Mutating an antibody Fv against an XRE family transcriptional regulator

The target was an XRE family transcriptional regulator from the Terrabacteria group, possibly just one domain of it.

Target sequence: MNKQEFQEKYGMELKIARVRKKLTQEQLAEKIDSSSVYIGYVERGLQCPTIYQFLKIANALNINIKDFFKDFLD

Starting Fv, numbered sequentially along each chain: VH: EVQLVQSGAEVKKPGESLKISCKGSGYTFTYDEVGWVRQMPGKGLEWMGVINPSNSDTRYSPSFQGQVTISADKSISTAYLQWSSLKASDTAMYYCARDGVREIGGVYITGMDVWGKGTTVTVSS VL: QSVLTQPPSASGTPGQRVTISCSGSSSNSITRGVYWYQQLPGTAPKLFIYRNNNRPSGVPDRFSGSKSGTSASLAISGLRSEDEADYYCAALDSSLDAIVFGTGTKVTVL

This is the structural model for those sequences.
């Protein structure tokens, strides 16, 4: 899986996780001290979050990291 | 119940302004983006742009940047498409669509899954 | 400008399989996944395929999507008269940060 494919898959899974928690992009951005523009870029697969940024997002959305990435490794 | 209700048909002259509306119901309006799609008579679909109603962040197709204004009033769950000076070439059908995530039976559907019926805009000289 | 190219028309008799192609350039036009919309005459488009090969509930299973490289395909197996419509592919062009529709294909049932 190349970087672009990873970003696209990650962005879609993040969007689904956010909507499941009934959060707007702005509300998620506020929870992690970021901007809704950044969240939008990540969800559209245009940016790759750092591990640190992902961990902040995962805490805000209560993501089980193993379940979130289960289909990324194979 | 998830619906996008568009304002009625418009007949205008070149140079006039126009603002058409798209009201969402049956879902939380601020959770999803609202997109606008043009279809000129006998032609295909053209994506014009999109708005995030929660913060009014907008993105435009390069072909429409500077040609129209997309806006929203989240307090009444309504998105807008606006021209300051209409041209005859603006004659078309205009659709709004929800671009979001919808859960049905544990499955998450993405894309433009809900569309308005369209607003016909006729600009005649 | 990014363009997703589709054949202008496709036809078949009832029961046949019809395939519609959707070709992107080497740009990022279809990398995020391909969507397909059906537009019946005089109506708004309806989502038929999302993220390459998924059908929303209510779309018949004779409709299937696929993607390979910069190309995508919609297949209609067991063609029926009610399938006569225009079909559009769509994808995010990541260089433009904009959705692009394909040129459209009119499916005719003979």
């Amino acid at each position: 899986m190349n970087k672009q494919e990873f970003q696209e898959k990650y962005g879609m899974e993040l969007k689904i996780a956010r909507v499941r928690k009934k959060l707007t992009q702005e509300q998620l951005a506020e929870k992690i001290d970021s901007s809704s523009v950044y969240i939008g870029y990540v969800e559209r697969g245009l940016q790759c979050p750092t591990i640190y940024q992902f961990l902040k997002i995962a805490n805000a959305l209560n993501i089980n990291i193993k379940d979130f990435f289960k289909d990324f490794l194979d | 119940e998830v619906q996008l209700v568009q304002s009625g048909a418009e007949v205008k002259k070149p140079g006039e302004s126009l603002k058409i509306s798209c009201k969402g119901s049956g879902y939380t309006f601020t959770y999803d983006e609202v997109g606008w799609v043009r279809q000129m008579p006998g032609k295909g679909l053209e994506w014009m742009g999109v708005i995030n109603p929660s913060n009014s962040d907008t993105r435009y197709s390069p072909s429409f940047q500077g040609q129209v204004t997309i806006s929203a009033d989240k307090s009444i769950s309504t998105a807008y498409l606006q021209w300051s000076s209409l041209k005859a070439s603006d004659t078309a059908m205009y659709y709004c669509a929800r671009d979001g995530v919808r859960e049905i039976g544990g499955v998450y559907i993405t894309g433009m899954d809900v569309w308005g019926k369209g607003t016909t805009v006729t600009v005649s000289s | 400008q990014s363009v997703l190219t589709q054949p202008p028309s496709a036809s078949g008799t009832p029961g046949q399989r019809v395939t519609i192609s959707c070709s992107g350039s080497s740009s990022n036009s279809i990398t995020r996944g391909v969507y397909w919309y059906q537009q019946l005459p005089g109506t708004a488009p309806k989502l038929f395929i999302y993220r390459n090969n998924n059908r929303p509930s209510g779309v018949p299973d004779r409709f299937s999507g696929s993607k390979s490289g910069t190309s995508a395909s919609l297949a209609i197996s067991g063609l029926r008269s009610e399938d006569e419509a225009d079909y559009y592919c769509a994808a995010l062009d990541s260089s433009l940060d904009a959705i692009v529709f394909g040129t459209g294909t009119k499916v005719t049932v003979l």

All structures and binding effects described here are computed estimates that only experiments could confirm.

The first mutant carried heavy G100N in CDR-H3, where the glycine only grazed target K15. Against the starting design, which served as the incumbent, the prediction classed it as affinity-reducing. No reliable bound pose emerged, so there were no new contacts to inspect. Glycine fits tight spaces and allows unusual backbone angles, and the loop may have needed either property. The mutation was dropped.

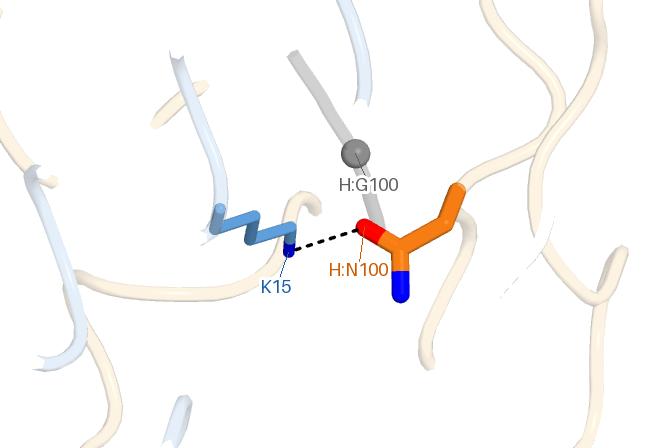
Heavy G100N beside target K15, with the old side chain in gray, the new one in orange and target residues in blue. Only one of the repeated predictions is pictured each time, with dashes for its possible hydrogen bonds; the text counts only contacts that most of the models share.

Light G33F replaced a CDR-L1 glycine that had no steady contact with the target. Carrying it, the binder was predicted to bind far better than the incumbent. The phenylalanine packed against target E8, K9 and M12, and its backbone hydrogen-bonded to E8. Even charged side chains have nonpolar stems, and the ring probably gained by covering this previously underused stretch of helix. This mutant became the incumbent.

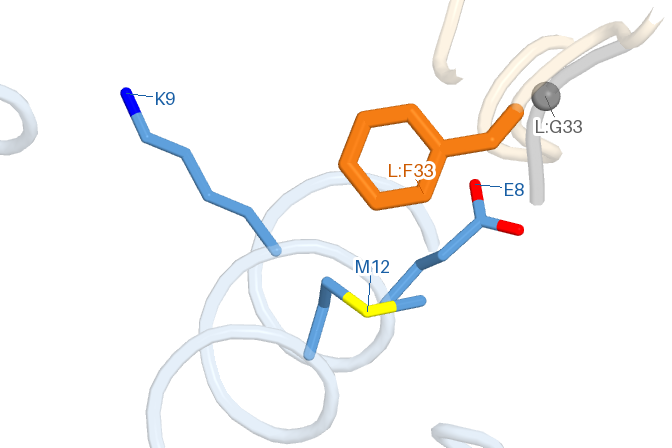
Light G33F with target E8, K9 and M12.

Heavy R59Y/light R32G exchanged two arginines. Heavy R59, in CDR-H2, had lain against target R44, positive charge beside positive charge, while light R32 had packed on target E8. As a result of the pair, predicted affinity was gained. Heavy Y59 packed on target Y41 and R44, and light G32 merely brushed target Q4, E5 and E8. Elsewhere, heavy D32 formed a salt bridge with target K15, heavy E33 met target R44, and heavy D57 hydrogen-bonded to target S36. Some packing was lost, including light F33 on target M12. Relief of charge repulsion was a plausible cause, though neither mutation was tested alone. Both were carried forward.

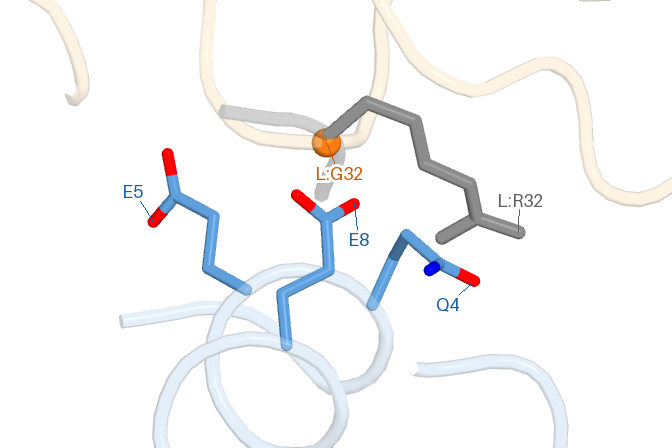
Light R32G near target Q4, E5 and E8, with the old binder laid onto the new pose.

In heavy D32Y/Y108D, the CDR-H1 aspartate being replaced had bridged to target K15, and the CDR-H3 tyrosine had packed on target M12 and I16 and hydrogen-bonded to target R20. With the incumbent as the baseline, the pair sharply lowered predicted affinity, and modelling found no convincing complex. Removing a salt bridge and putting a charge beside nonpolar residues could each have been costly. Neither mutation was kept.

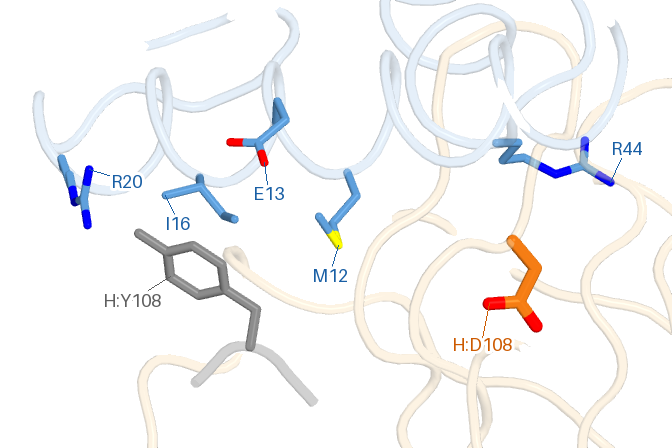
Heavy Y108D laid onto the earlier pose, near target M12, E13, I16, R20 and R44.

Heavy Y108L changed only that tyrosine, with its contacts to target M12, I16 and R20. When the leucine was put in, predicted affinity held. It still packed on I16 but lost the other contacts, which suggested that neither the ring nor its hydrogen bond was essential. The incumbent stayed.

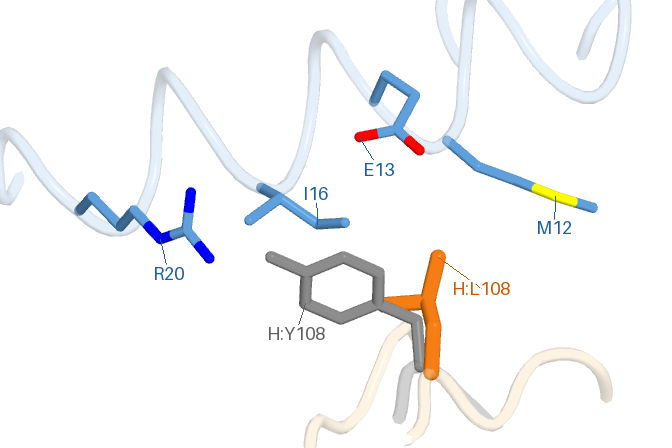
Heavy Y108L with target M12, E13, I16 and R20.

Heavy Y59R/light G32S restored arginine where tyrosine had packed on target Y41 and R44, and added a small side chain where glycine had skimmed target Q4, E5 and E8. With these mutations, the binder likely ranked below the incumbent in predicted binding. Light S32 packed on target E8 and made a backbone hydrogen bond to it, but heavy R59 again sat close to target R44. The contacts recently gained by heavy D32, E33 and D57 disappeared, although some packing returned elsewhere. This reversal supported the idea of repulsion at heavy 59, without clearing the serine. The pair was discarded.

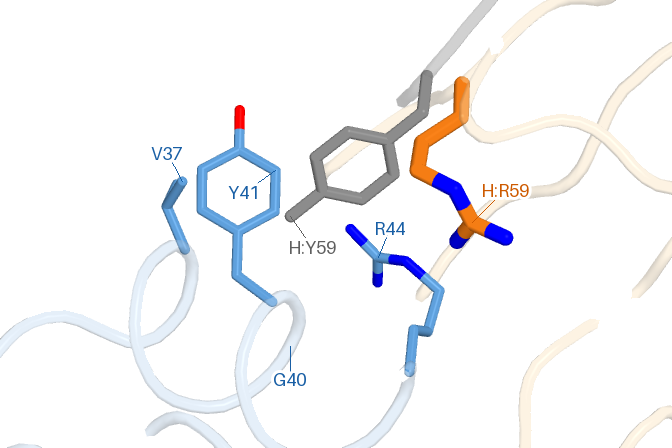
Heavy Y59R with target V37, G40, Y41 and R44.

Heavy Y59V/heavy Y108E/light R51W altered the tyrosine on target Y41 and R44, the tyrosine on target M12, I16 and R20, and a CDR-L2 arginine on target M12. This mutant was classed as affinity-neutral in the prediction. Heavy V59 still touched target R44, and light W51 still covered target M12. Heavy E108 packed on target I16 but came close to the similarly charged target E13, while heavy E33 gained a salt bridge to target R44. Gains and losses may have cancelled, but an acid at heavy 108 was evidently tolerable in this setting. The incumbent was retained.

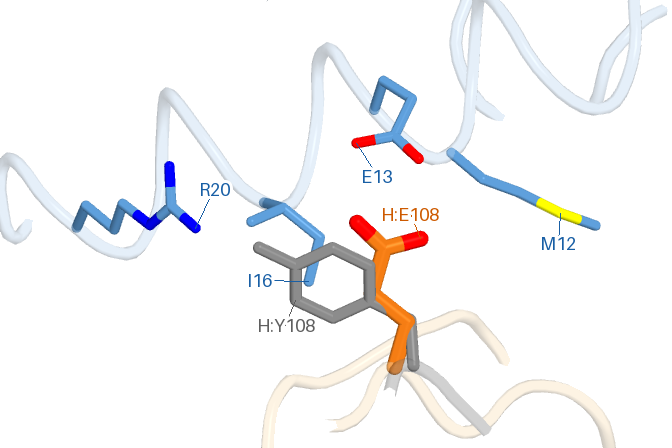
Heavy Y108E with target M12, E13, I16 and R20.

Heavy Y59T/heavy Y108I/light D97F replaced the same two tyrosines, along with a CDR-L3 aspartate that had packed on target L46 and made a backbone hydrogen bond to target R44. Carrying all three, the binder was expected to bind much like the incumbent. Heavy T59 hydrogen-bonded to target R44, heavy I108 packed on target M12 and I16, and light F97 lay against target Y41 and L46. Much the same surface remained covered, which may explain the tie. None was adopted.

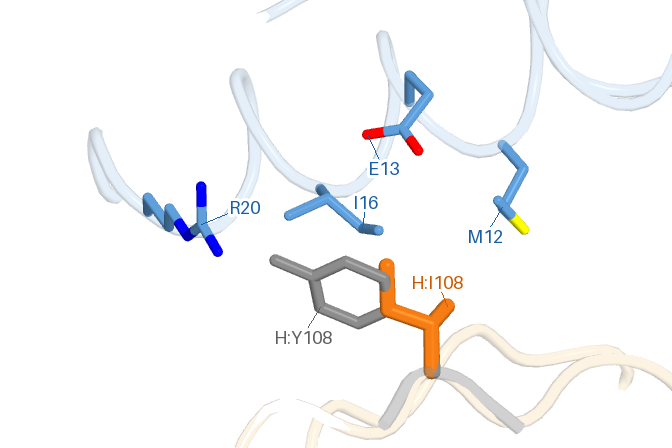
Heavy Y108I with target M12, E13, I16 and R20.

Heavy D99E lengthened a CDR-H3 acid that had scarcely reached target K15. As a result, predicted affinity was neither gained nor lost. The glutamate hydrogen-bonded to K15 through the backbone, and the longer side chain apparently found no useful partner. The incumbent stood.

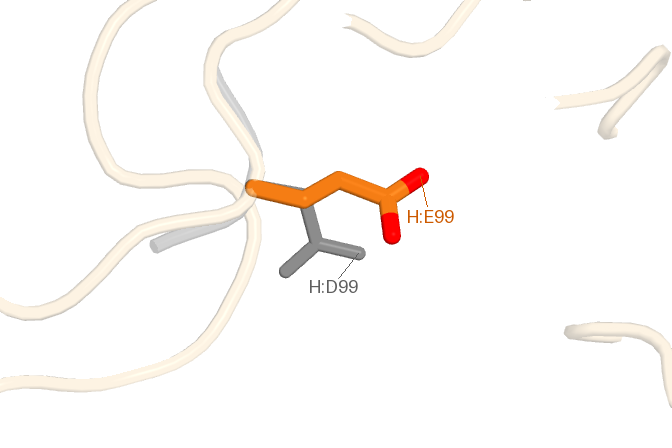
Heavy D99E, with no target residue close enough to be drawn.

Heavy D99E/heavy Y108L/light D93E combined that change near target K15 with replacement of the tyrosine on target M12, I16 and R20, and of a CDR-L3 aspartate with no stable target contact. Relative to the incumbent, the combination raised predicted affinity. Heavy E99 now formed a salt bridge with target R44, as did heavy E33. Heavy L108 packed on target M12, while light E93 still had no steady partner. Heavy Y31 traded its contacts with target K22 and T24 for a backbone hydrogen bond to target K15. Better charge pairing around target R44 probably helped, yet both heavy mutations had been neutral alone, and the contacts did not explain any role for light E93. All three passed into the new incumbent.

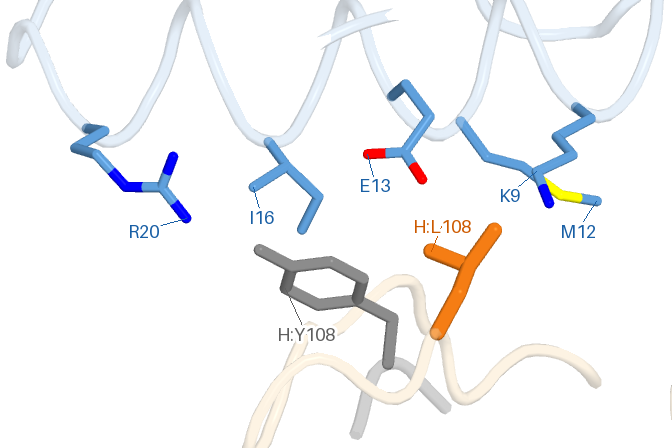
Heavy Y108L with target K9, M12, E13, I16 and R20.

Heavy E99D/light G32Y/light L92M shortened the acid bridging to target R44, enlarged the glycine near target Q4, E5 and E8, and replaced a CDR-L3 leucine resting on target E8 and L46. When these were put into the binder, predicted affinity fell steeply. Light Y32 packed on target M1, E5, E8 and K9, and light M92 touched target R44. However, heavy D99 made only a backbone hydrogen bond to target K15, and the salt bridges from both heavy 99 and heavy D32 were gone. The bulky tyrosine may have shifted the pose, adding contacts at the expense of more valuable ones. The set was rejected.

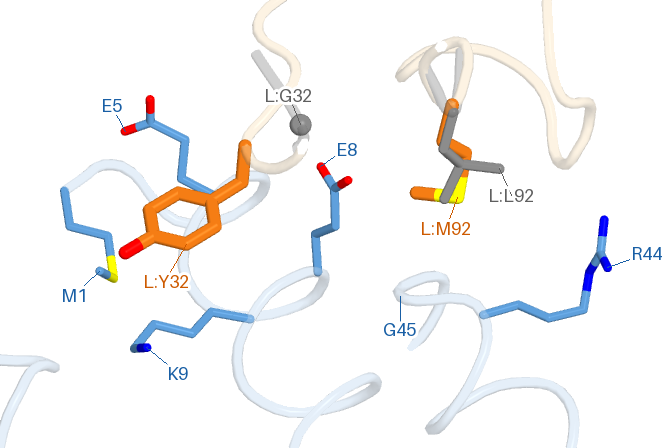
Light G32Y/L92M near target M1, E5, E8, K9, R44 and G45, with the old binder laid onto the new pose.

Heavy V101Y enlarged a CDR-H3 valine nestled against target M12, K15 and I16. With it, the binder likely ranked far below the incumbent in computed binding. The tyrosine kept only the K15 contact, and nearby heavy E103 lost its packing on target I16. Because this mutation came alone, the loss could be assigned to it, and the likely reason was that a long, polar-tipped ring could not sit where the compact nonpolar valine had. The valine was kept.

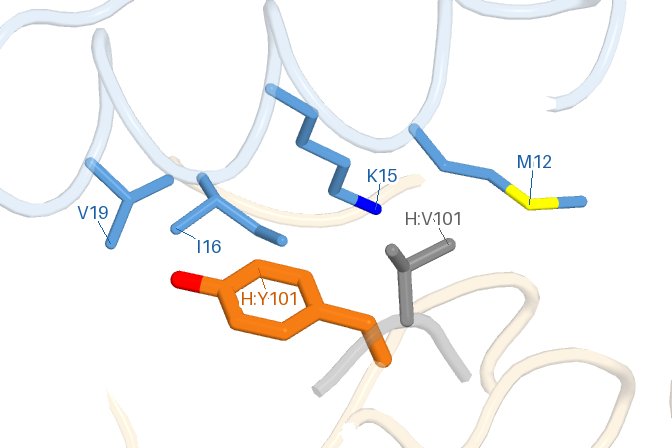
Heavy V101Y with target M12, K15, I16 and V19.

Light Y35L/L92G changed a CDR-L1 tyrosine in faint contact with target M12 and the leucine on target E8 and L46. The prediction classed this mutant as strongly affinity-reducing, and it yielded no dependable pose. Glycine would have removed the leucine's packing, while the tyrosine may have supported neighboring loops despite hardly touching the target. The incumbent remained.

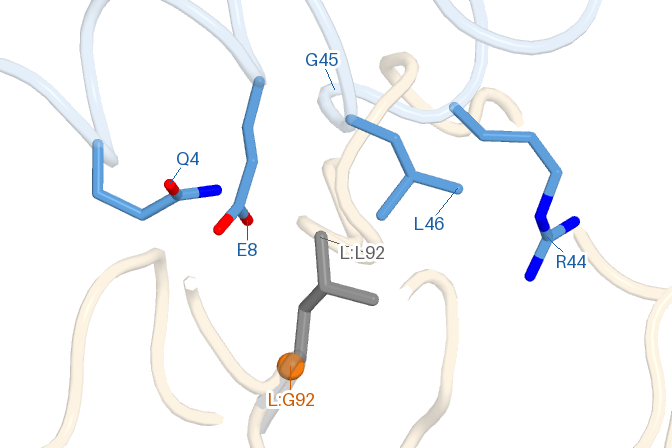
Light L92G laid onto the earlier pose, near target Q4, E8, R44, G45 and L46.

Heavy D32E/N55R/V101Q involved the aspartate paired with target K15, a CDR-H2 asparagine hydrogen-bonded to target Q25 and E26, and the valine on target M12, K15 and I16. Carrying them, the binder was predicted to bind far worse than the incumbent. No credible complex was obtained. A polar glutamine probably suited the valine's site poorly, though the longer side chains at the other positions could also have disturbed closely spaced polar contacts. All were dropped.

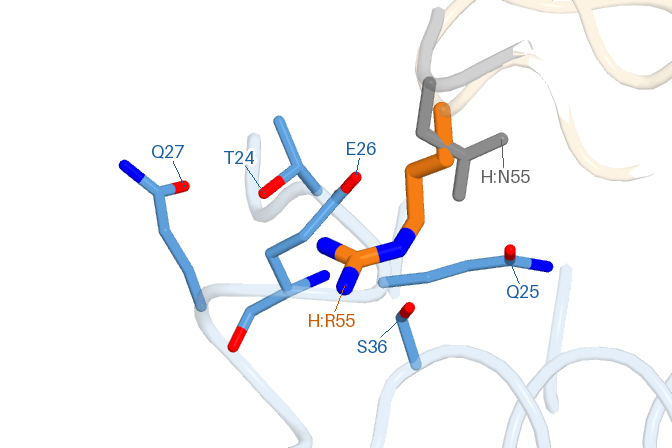
Heavy N55R laid onto the earlier pose, near target T24, Q25, E26, Q27 and S36.

Heavy V101T/light G32Y/light F33L replaced that valine again, along with the glycine beside target Q4, E5 and E8 and the phenylalanine on target E5, E8 and K9. As a result, a great deal of predicted affinity was lost, and the binder could not be placed with confidence. Threonine resembles valine in shape but is more polar, leucine lacks a flat ring, and tyrosine at light 32 had already appeared in a weaker mutant. Any of them could have contributed, and none was retained.

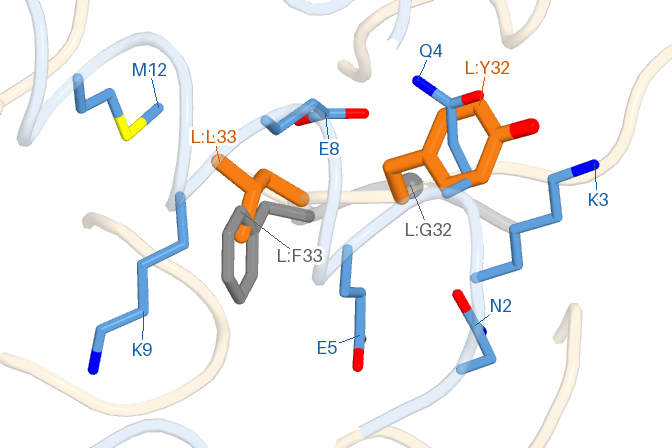
Light F33L/G32Y laid onto the earlier pose, near target Q4, E5, E8, K9 and M12.

Heavy V101W/light G32N/light Y35M changed the same valine and glycine, plus the tyrosine at the edge of target M12. Measured against the incumbent, the set greatly lowered predicted affinity, again leaving the pose unresolved. Tryptophan plausibly fitted no better than tyrosine had at heavy 101, although the light mutations might have shared the blame. The incumbent was unchanged.

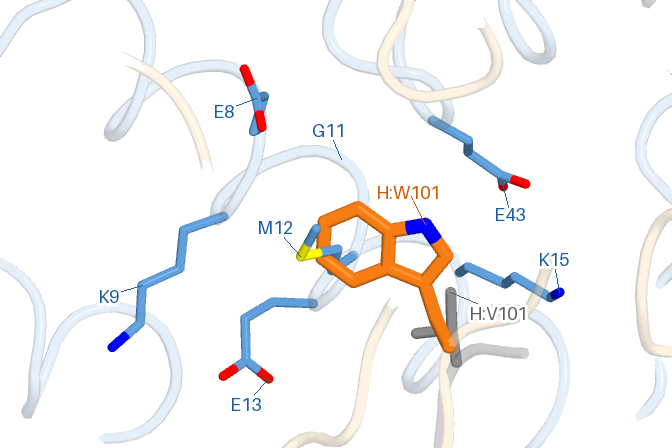
Heavy V101W laid onto the earlier pose, near target E8, K9, M12, E13, K15 and E43.

The best design overall therefore carried heavy R59Y/D99E/Y108L and light R32G/G33F/D93E. It had a confidently modelled interface and was predicted to bind far better than the starting Fv.

Final sequence: VH: EVQLVQSGAEVKKPGESLKISCKGSGYTFTYDEVGWVRQMPGKGLEWMGVINPSNSDTYYSPSFQGQVTISADKSISTAYLQWSSLKASDTAMYYCAREGVREIGGVLITGMDVWGKGTTVTVSS VL: QSVLTQPPSASGTPGQRVTISCSGSSSNSITGFVYWYQQLPGTAPKLFIYRNNNRPSGVPDRFSGSKSGTSASLAISGLRSEDEADYYCAALESSLDAIVFGTGTKVTVL

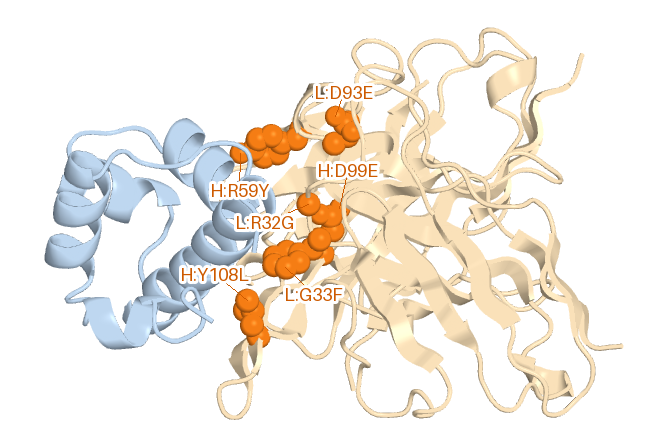
The final complex, with the target in pale blue, the binder in pale orange and the side chains that differ from the start as orange spheres.

For this target, the predictions favored close packing along the helix running from E5 to I16. The clearest evidence came from single mutations, which supported phenylalanine at light 33 against target E5, E8 and K9, a compact valine at heavy 101 against target M12, K15 and I16, and glycine at heavy 100. They also favored acids facing the target's basic residues, with heavy D32 at target K15 and heavy E33 and E99 at target R44, and an uncharged residue such as tyrosine at heavy 59. Heavy N52 and N55 added hydrogen bonds around target Q25, and heavy E103 paired with target R20. Heavy 108 was comparatively permissive.

The predictions argued against a large side chain at heavy 101 and against asparagine at heavy 100. On the weaker evidence of combined mutations, they also disfavored a positive charge beside target R44, polar residues at heavy 101, bulk at light 32, and replacing heavy D32, light Y35 or light L92.